# Interface mutations in a minibinder against hydroxymyristoyl-ACP dehydratase

A loop histidine, flanked by glycine and phenylalanine, marks the binding site on hydroxymyristoyl-ACP dehydratase from a Myxococcales bacterium. Nearby lie a hydrophobic helix and an arginine-rich strand. All structures and binding effects described here are computed, and none has been tested experimentally.

Target sequence: MSAPLRRDFPTGAPRRERDDDRERVTVAVEVPADMLYFSGHFPGYPILPGVAQLVPLVVGQIRGAWADLERPRRLSRLKFRQPIFPGAQLELQLERRGDAARVQFRLLRDGRTCSEGAVDYTPAAA

Starting 64-residue binder: MNFLKNYDPDMFYEVLKKLRKMLKTSPIKEVVEYIKEVLGLEVSEEDVRNFFKYDVEIYSEILQ

Predicted starting complex, target first:
């Protein structure tokens, strides 16, 4: 290996929208071919692992979007609909109501859902 | 933008490798417990099946 593998997903600036008590954050995400998460998964046919979508990407972006959401506690309602290949250009949509300790996410490619679910957080200390 | 401010990607990658092995060798209850112990994340058996089923099923279908 002549160069270190990438650990972080390149992202664009987050775009925030608020409608009533609902807040949506949208982030453009790139998946470079030299990301660490493709190693061994799978030889001859690299696919971004579902867990890499959830933890380094989704949880990572939620931390950037809402500073009060620090400690993820639970993943739920997970669905994976399409594989994500090296070079993919994605849109991550995060949705939160008010100060809820829950964020819903959807990861899209060309307008089609690749994965979706919810992340529950430990509420901040009162 | 900071994606993994408090998480080490190299340690996470080791967790990924362990999870792949456990899916072949361990009951799903043990996978759920491992995720909770190492990542601090609660996840149902159904949801664990979903995100690892996707990996395994896609790999199988594409290589056939």
């Amino acid at each position: 290996m002549s160069a270190p593998l990438r650990r972080d997903f390149p992202t664009g600036a987050p775009r925030r929208e608020r409608d009533d008590d609902r807040e949506r954050v949208t982030v453009a995400v790139e998946v470079p071919a030299d990301m660490l998460y493709f190693s061994g998964h799978f030889p001859g046919y690299p696919i971004l692992p579902g867990v890499a979508q959830l933890v380094p990407l989704v949880v990572g972006q939620i931390r950037g979007a809402w500073a009060d959401l620090e400690r993820p506690r639970r993943l739920s309602r997970l669905k994976f609909r399409q594989p994500i290949f090296p070079g993919a250009q994605l849109e991550l949509q995060l949705e939160r109501r008010g100060d809820a300790a829950r964020v819903q996410f959807r990861l899209l490619r060309d307008g089609r859902t690749c994965s979706e679910g919810a992340v529950d957080y430990t509420p901040a200390a009162a | 933008m900071n994606f993994l401010k408090n998480y080490d990607p190299d340690m996470f990658y080791e967790v990924l490798k362990k999870l792949r092995k456990m899916l072949k060798t361990s009951p799903i209850k043990e996978v759920v417990e491992y995720i909770k112990e190492v990542l601090g994340l609660e996840v149902s058996e159904e949801d664990v099946r979903n995100f690892f089923k996707y990996d395994v099923e896609i790999y199988s279908e594409i290589l056939q």

Binder helix 1 lies against target Tyr37 and Val51, a binder loop pairs with the strand at target Arg73 and Leu75, and binder helix 3 reaches from target Leu78 to the histidine, His41. Each variant is made from, and compared with, the baseline, meaning the best design so far.

## Helix 3 and the charged periphery

Tyr54Phe alters a helix 3 residue that rests on target Phe80, Gln82 and Pro83 and hydrogen-bonds to the Gln82 backbone. With it installed, the design is predicted to be a better binder and becomes the baseline. The ring loses that bond but adds target Ile47 and Arg81, suggesting that this patch suits a nonpolar ring.

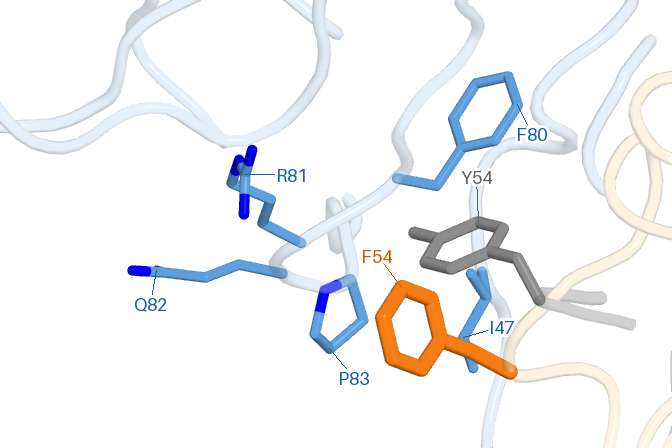
Tyr54Phe (old side chain gray, new orange) beside target Ile47, Phe80 and Pro83 (blue), with the old binder laid onto the new pose. Only one of the repeated predictions is pictured each time, with dashes for its possible hydrogen bonds; the description keeps to bonds found in a majority of the models.

Asp10Ser, Leu16Asn and Glu42Arg come together. Binder Asp10 and Glu42 form salt bridges with target Arg7 and Arg73, respectively, while Leu16 touches target Pro49 and Val51. The combination greatly weakens predicted affinity. Both bridges vanish, Asn16 hydrogen-bonds to target His41, and Arg42 sits near target Arg74. Poorer charge matching plausibly contributes, though no mutation is isolated.

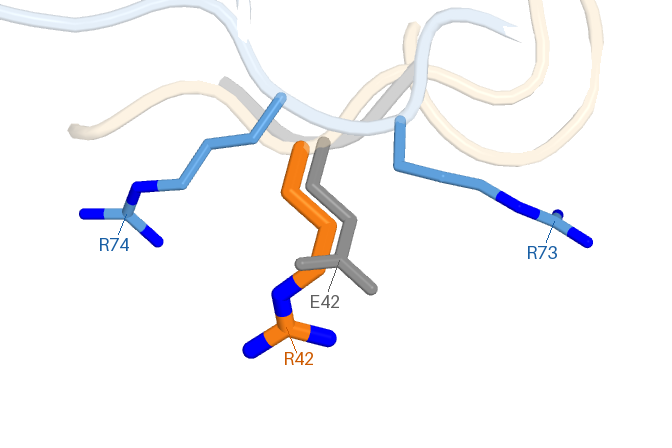
Glu42Arg beside target Arg73 and Arg74.

Lys5Asp reverses the charge of a loop residue with no lasting target contact. The variant's modeled engagement with the target fades. Asp5 forms a salt bridge with target Arg71 while helix 3 contacts shift, which does not clearly explain the loss.

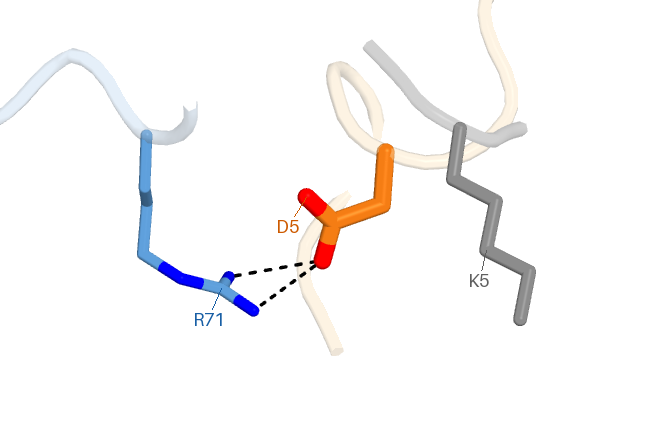
Lys5Asp beside target Arg71.

Asp47Met, Phe54Ile and Asp55Gln all alter helix 3. Asp47 hydrogen-bonds to the target backbone at Arg77 and Leu78, Phe54 covers the target's Phe80 patch, and Asp55 touches target Phe42. Modeling suggests that the binder loses much of its affinity. It cannot be placed reliably, so the cause is unresolved.

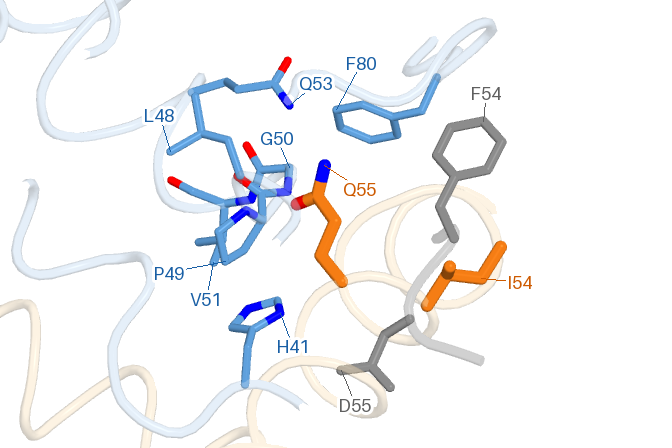
Phe54Ile and Asp55Gln, laid onto the earlier pose, near target His41, Pro49 and Phe80.

Phe51Leu shrinks a helix 3 side chain lying against target Val51, Leu54 and Leu78. Its predicted effect is improved engagement, and it joins the baseline. Leu51 contacts target Gly50, Val51, Leu54 and Phe80, and binder Asp55 regains a hydrogen bond to target His41. The smaller hydrophobe may let the helix seat better.

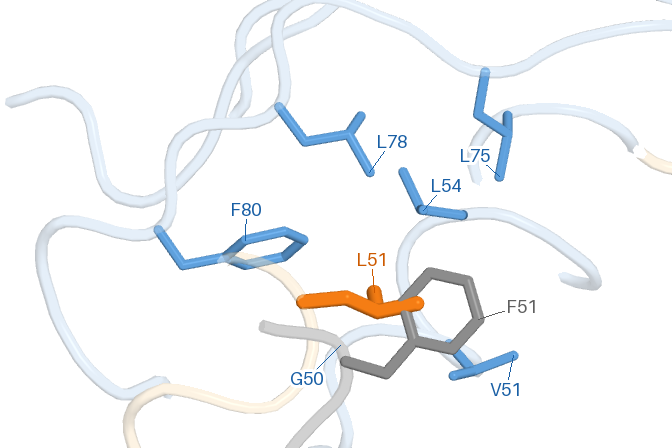
Phe51Leu among target Gly50, Val51, Leu54 and Phe80.

Lys5Asp recurs on this baseline, where the lysine grazes target Arg63. The predicted outcome is no real change in binding, and the mutation is not kept. Asp5 finds no stable partner, consistent with a peripheral position.

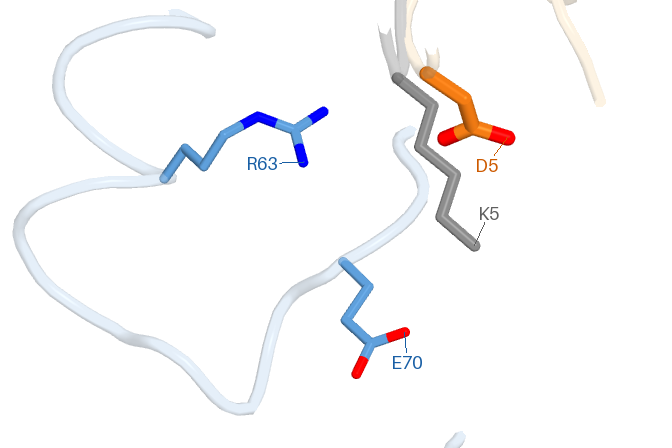
Lys5Asp near target Arg63 and Glu70.

## The hydrophobic helix and the histidine loop

Phe12Met, Leu41Lys and Asp55Asn span the interface. Phe12 nestles among target Tyr37, Val51, Ala52, Val55 and Pro56; Leu41 meets target Pro72, Arg73 and Leu75; and Asp55 bonds to target His41. With these installed, the design is expected to be a far poorer binder. No dependable pose emerges, so contacts cannot apportion the loss.

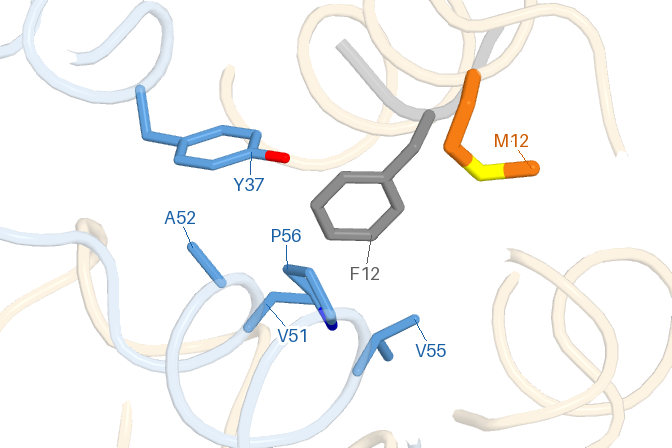
Phe12Met, laid onto the earlier pose, among target Tyr37, Val51 and Val55.

Leu16Tyr enlarges a helix 1 residue touching target Tyr37 and Val51. The mutation weakens predicted affinity. Tyr16 hydrogen-bonds to the target's Tyr37 backbone and reaches Pro49 but leaves Val51, so the bulky ring may fit this hydrophobic surface less well.

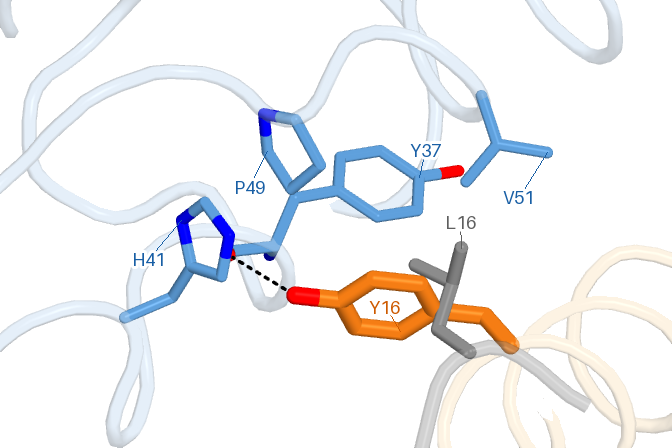
Leu16Tyr near target Tyr37, Pro49 and Val51.

Phe12Asp, Arg20His and Leu41Ile change the ring on the target's hydrophobic helix, an arginine that bonds to the target's Ser39 backbone and touches His41, and the leucine beside the strand. This variant's computed engagement declines. His20 meets target His41 and Phe42, and Ile41 stays on the strand, but Asp12 has no persistent contact. Lost aromatic packing is a plausible, unisolated cause.

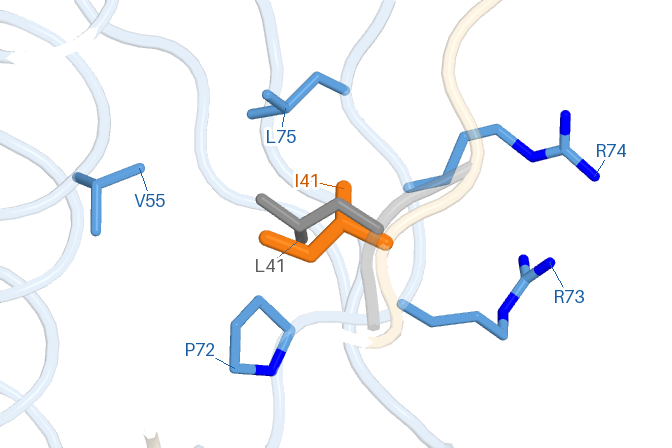
Leu41Ile beside target Pro72, Arg74 and Leu75.

Arg20Lys preserves the positive charge beside target Ser39 and His41. Modeling suggests that the binder retains about the same affinity, and the baseline stands. Lys20 bonds to the target's Gly40 backbone instead, apparently an even exchange.

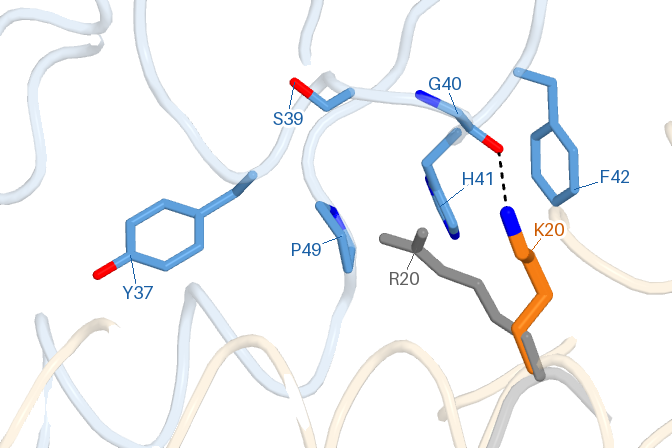
Arg20Lys near target Ser39, Gly40 and His41.

Lys5Ser, Arg20Ser and Phe52Tyr replace residues that, respectively, graze target Arg63, engage target Ser39 and His41, and touch target Val51. Their predicted effect is reduced engagement. The serines only brush the target, and Tyr52 loses regular contact. Thinner packing at binder positions 20 and 52 may be responsible.

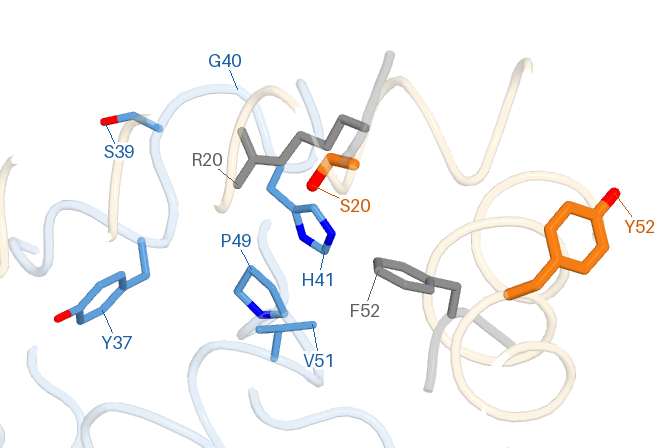
Arg20Ser and Phe52Tyr near target Ser39, His41 and Val51.

Leu16Phe, Leu19Val and Leu51Ala alter leucines surrounding target Val51, with Leu19 making only glancing contact. The predicted outcome is a large loss of binding. Phe16 touches target Pro49 and Val51, Val19 has no consistent partner, and Ala51 keeps only target Phe80. The smaller residues may leave the hydrophobic center underfilled, although the bulk of Phe16 could also matter.

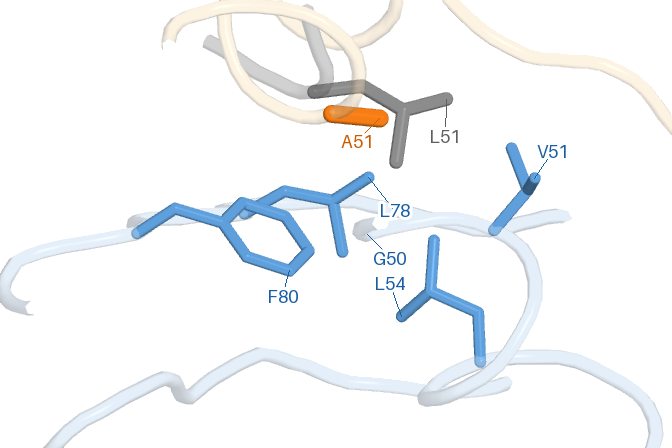
Leu51Ala among target Val51, Leu54 and Phe80.

Arg20His, Leu51Phe and Phe54Tyr replace the arginine at target Ser39 and restore the starting residues around target Leu54 and Phe80. With these installed, the binder is predicted to be far inferior. His20 touches target His41 and Pro49, Phe51 trades target Val51 for Leu78, and Tyr54 retains only target Phe80. The loss fits the earlier single mutations in helix 3, though His20 may contribute.

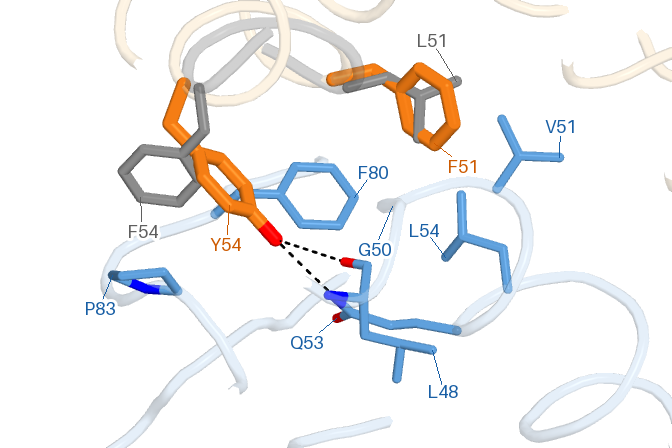
Leu51Phe and Phe54Tyr near target Val51, Leu54, Phe80 and Pro83.

Leu16Gln, Arg20Val and Val43Ile change the leucine on target Tyr37 and Val51, the arginine at target Ser39 and His41, and a loop valine skimming target Leu75 and Leu78. The combination improves predicted affinity, and all three mutations enter the baseline. Gln16 bonds to the target's Tyr37 backbone and reaches Pro49 while, unlike tyrosine, keeping Val51. Val20 meets target Phe42, and Ile43 settles on target Leu75. Added hydrogen bonding and snugger packing may both help, but the credit cannot be divided.

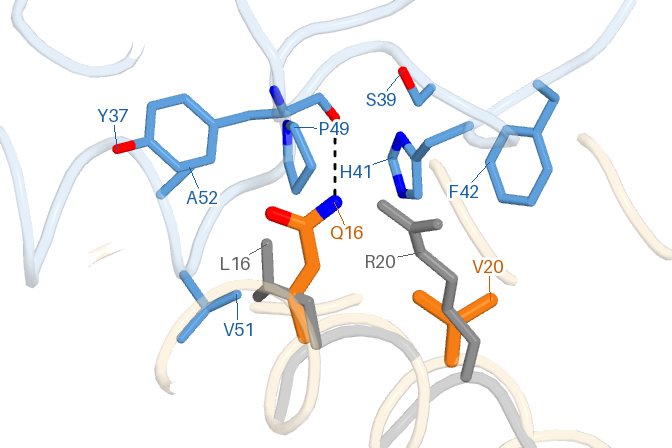
Leu16Gln and Arg20Val near target Tyr37, Phe42, Pro49 and Val51.

## Helix 3 and the amino-terminal loop

Asp55Gly removes a side chain that hydrogen-bonds to target His41 and touches Phe42. The variant's engagement is expected to fade. Gly55 merely brushes target Phe42, and both the missing bond and glycine's low helix propensity could account for the decline.

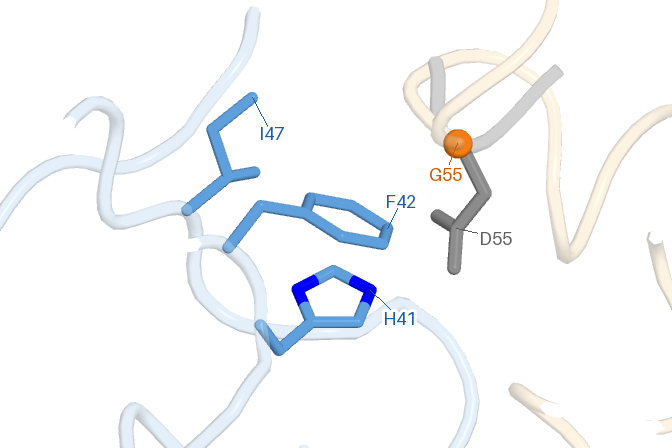
Asp55Gly near target His41, Phe42 and Ile47.

Asp55Glu lengthens the same side chain at target His41 and Phe42. Modeling suggests that affinity holds roughly steady, and aspartate stays in the baseline. Glu55 reproduces the hydrogen bond and packing, implying that either carboxylate can serve.

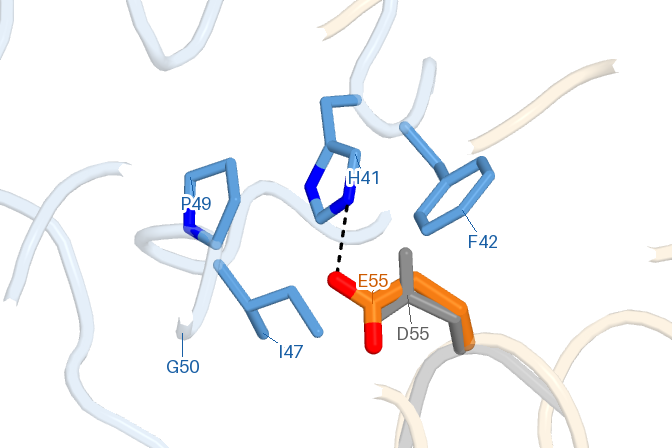
Asp55Glu beside target His41 and Phe42.

Gln16Leu, Leu51Phe and Phe54Tyr revert residues that, respectively, bond to target Tyr37, lie against target Val51, and cover target Phe80 through Pro83. Their predicted effect is sharply reduced engagement. Leu16 keeps its packing without the hydrogen bond, Phe51 shifts from target Val51 toward Leu78, Lys79 and Ser115, and Tyr54 again holds only target Phe80. The larger side chains may unseat helix 3.

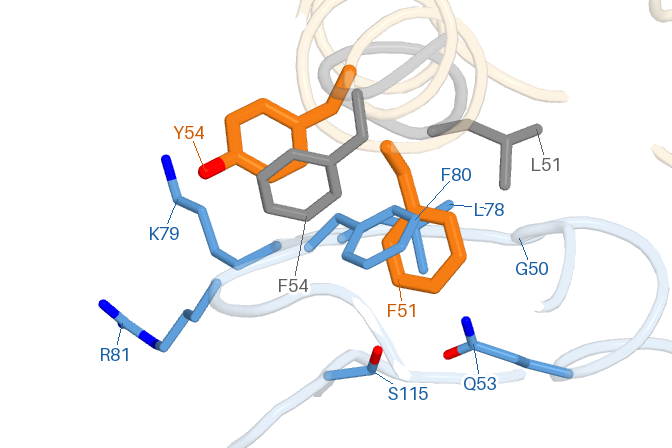
Leu51Phe and Phe54Tyr near target Leu78, Lys79, Phe80 and Ser115.

Lys5Asp is applied to the present baseline, where the lysine lacks a regular target partner. The computed outcome is essentially unchanged binding, and lysine is retained. Asp5 again bridges to target Arg71, perhaps too exposed to solvent to add much.

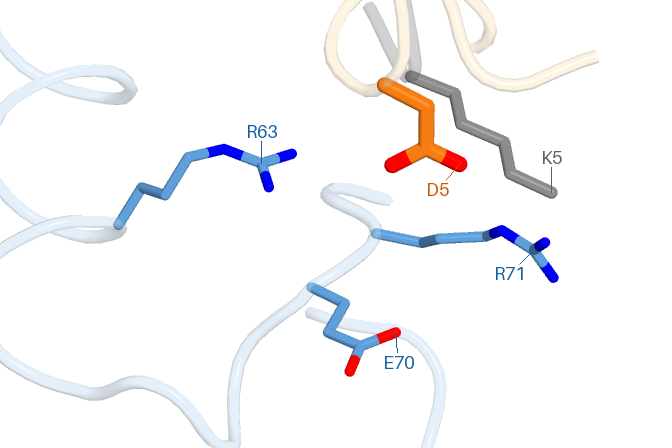
Lys5Asp near target Arg63, Glu70 and Arg71.

## The whole interface

The best design carries Leu16Gln, Arg20Val, Val43Ile, Phe51Leu and Tyr54Phe. It is predicted to bind far better than the starting design, and its interface is modeled with confidence.

Final sequence: MNFLKNYDPDMFYEVQKKLVKMLKTSPIKEVVEYIKEVLGLEISEEDVRNLFKFDVEIYSEILQ

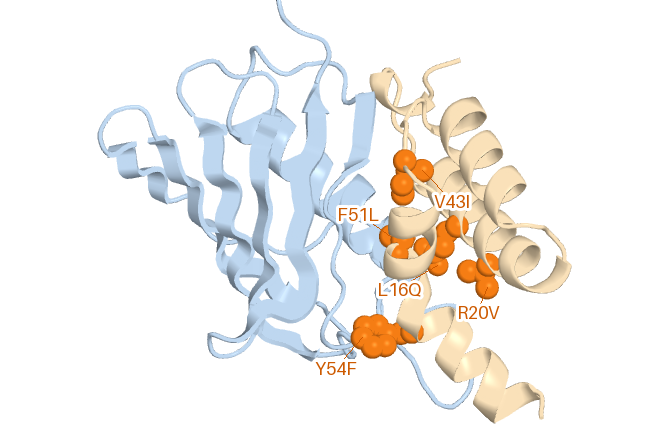
The final complex, with the target pale blue, the binder pale orange and the mutated side chains as orange spheres.

The predictions favor hydrophobic side chains of well-matched size. Single mutations support leucine over phenylalanine at binder position 51, against target Val51 and Leu54, and phenylalanine over tyrosine at position 54, across target Phe80 to Pro83. Binder Gln16, Val20 and Ile43 are favored as a set, supplying a backbone hydrogen bond and branched nonpolar packing. Position 55 accepts either aspartate or glutamate opposite target His41.

The favored design also keeps hydrophobic Phe12 and Leu41, acidic Asp10 and Glu42 facing target arginines, and Asp47 on the target backbone, although these change only in combinations. The predictions argue against tyrosine at binder position 16 and glycine at 55 and, less directly, against aspartate at 12, arginine at 42 and alanine at 51. A peripheral salt bridge from position 5 brings no predicted gain.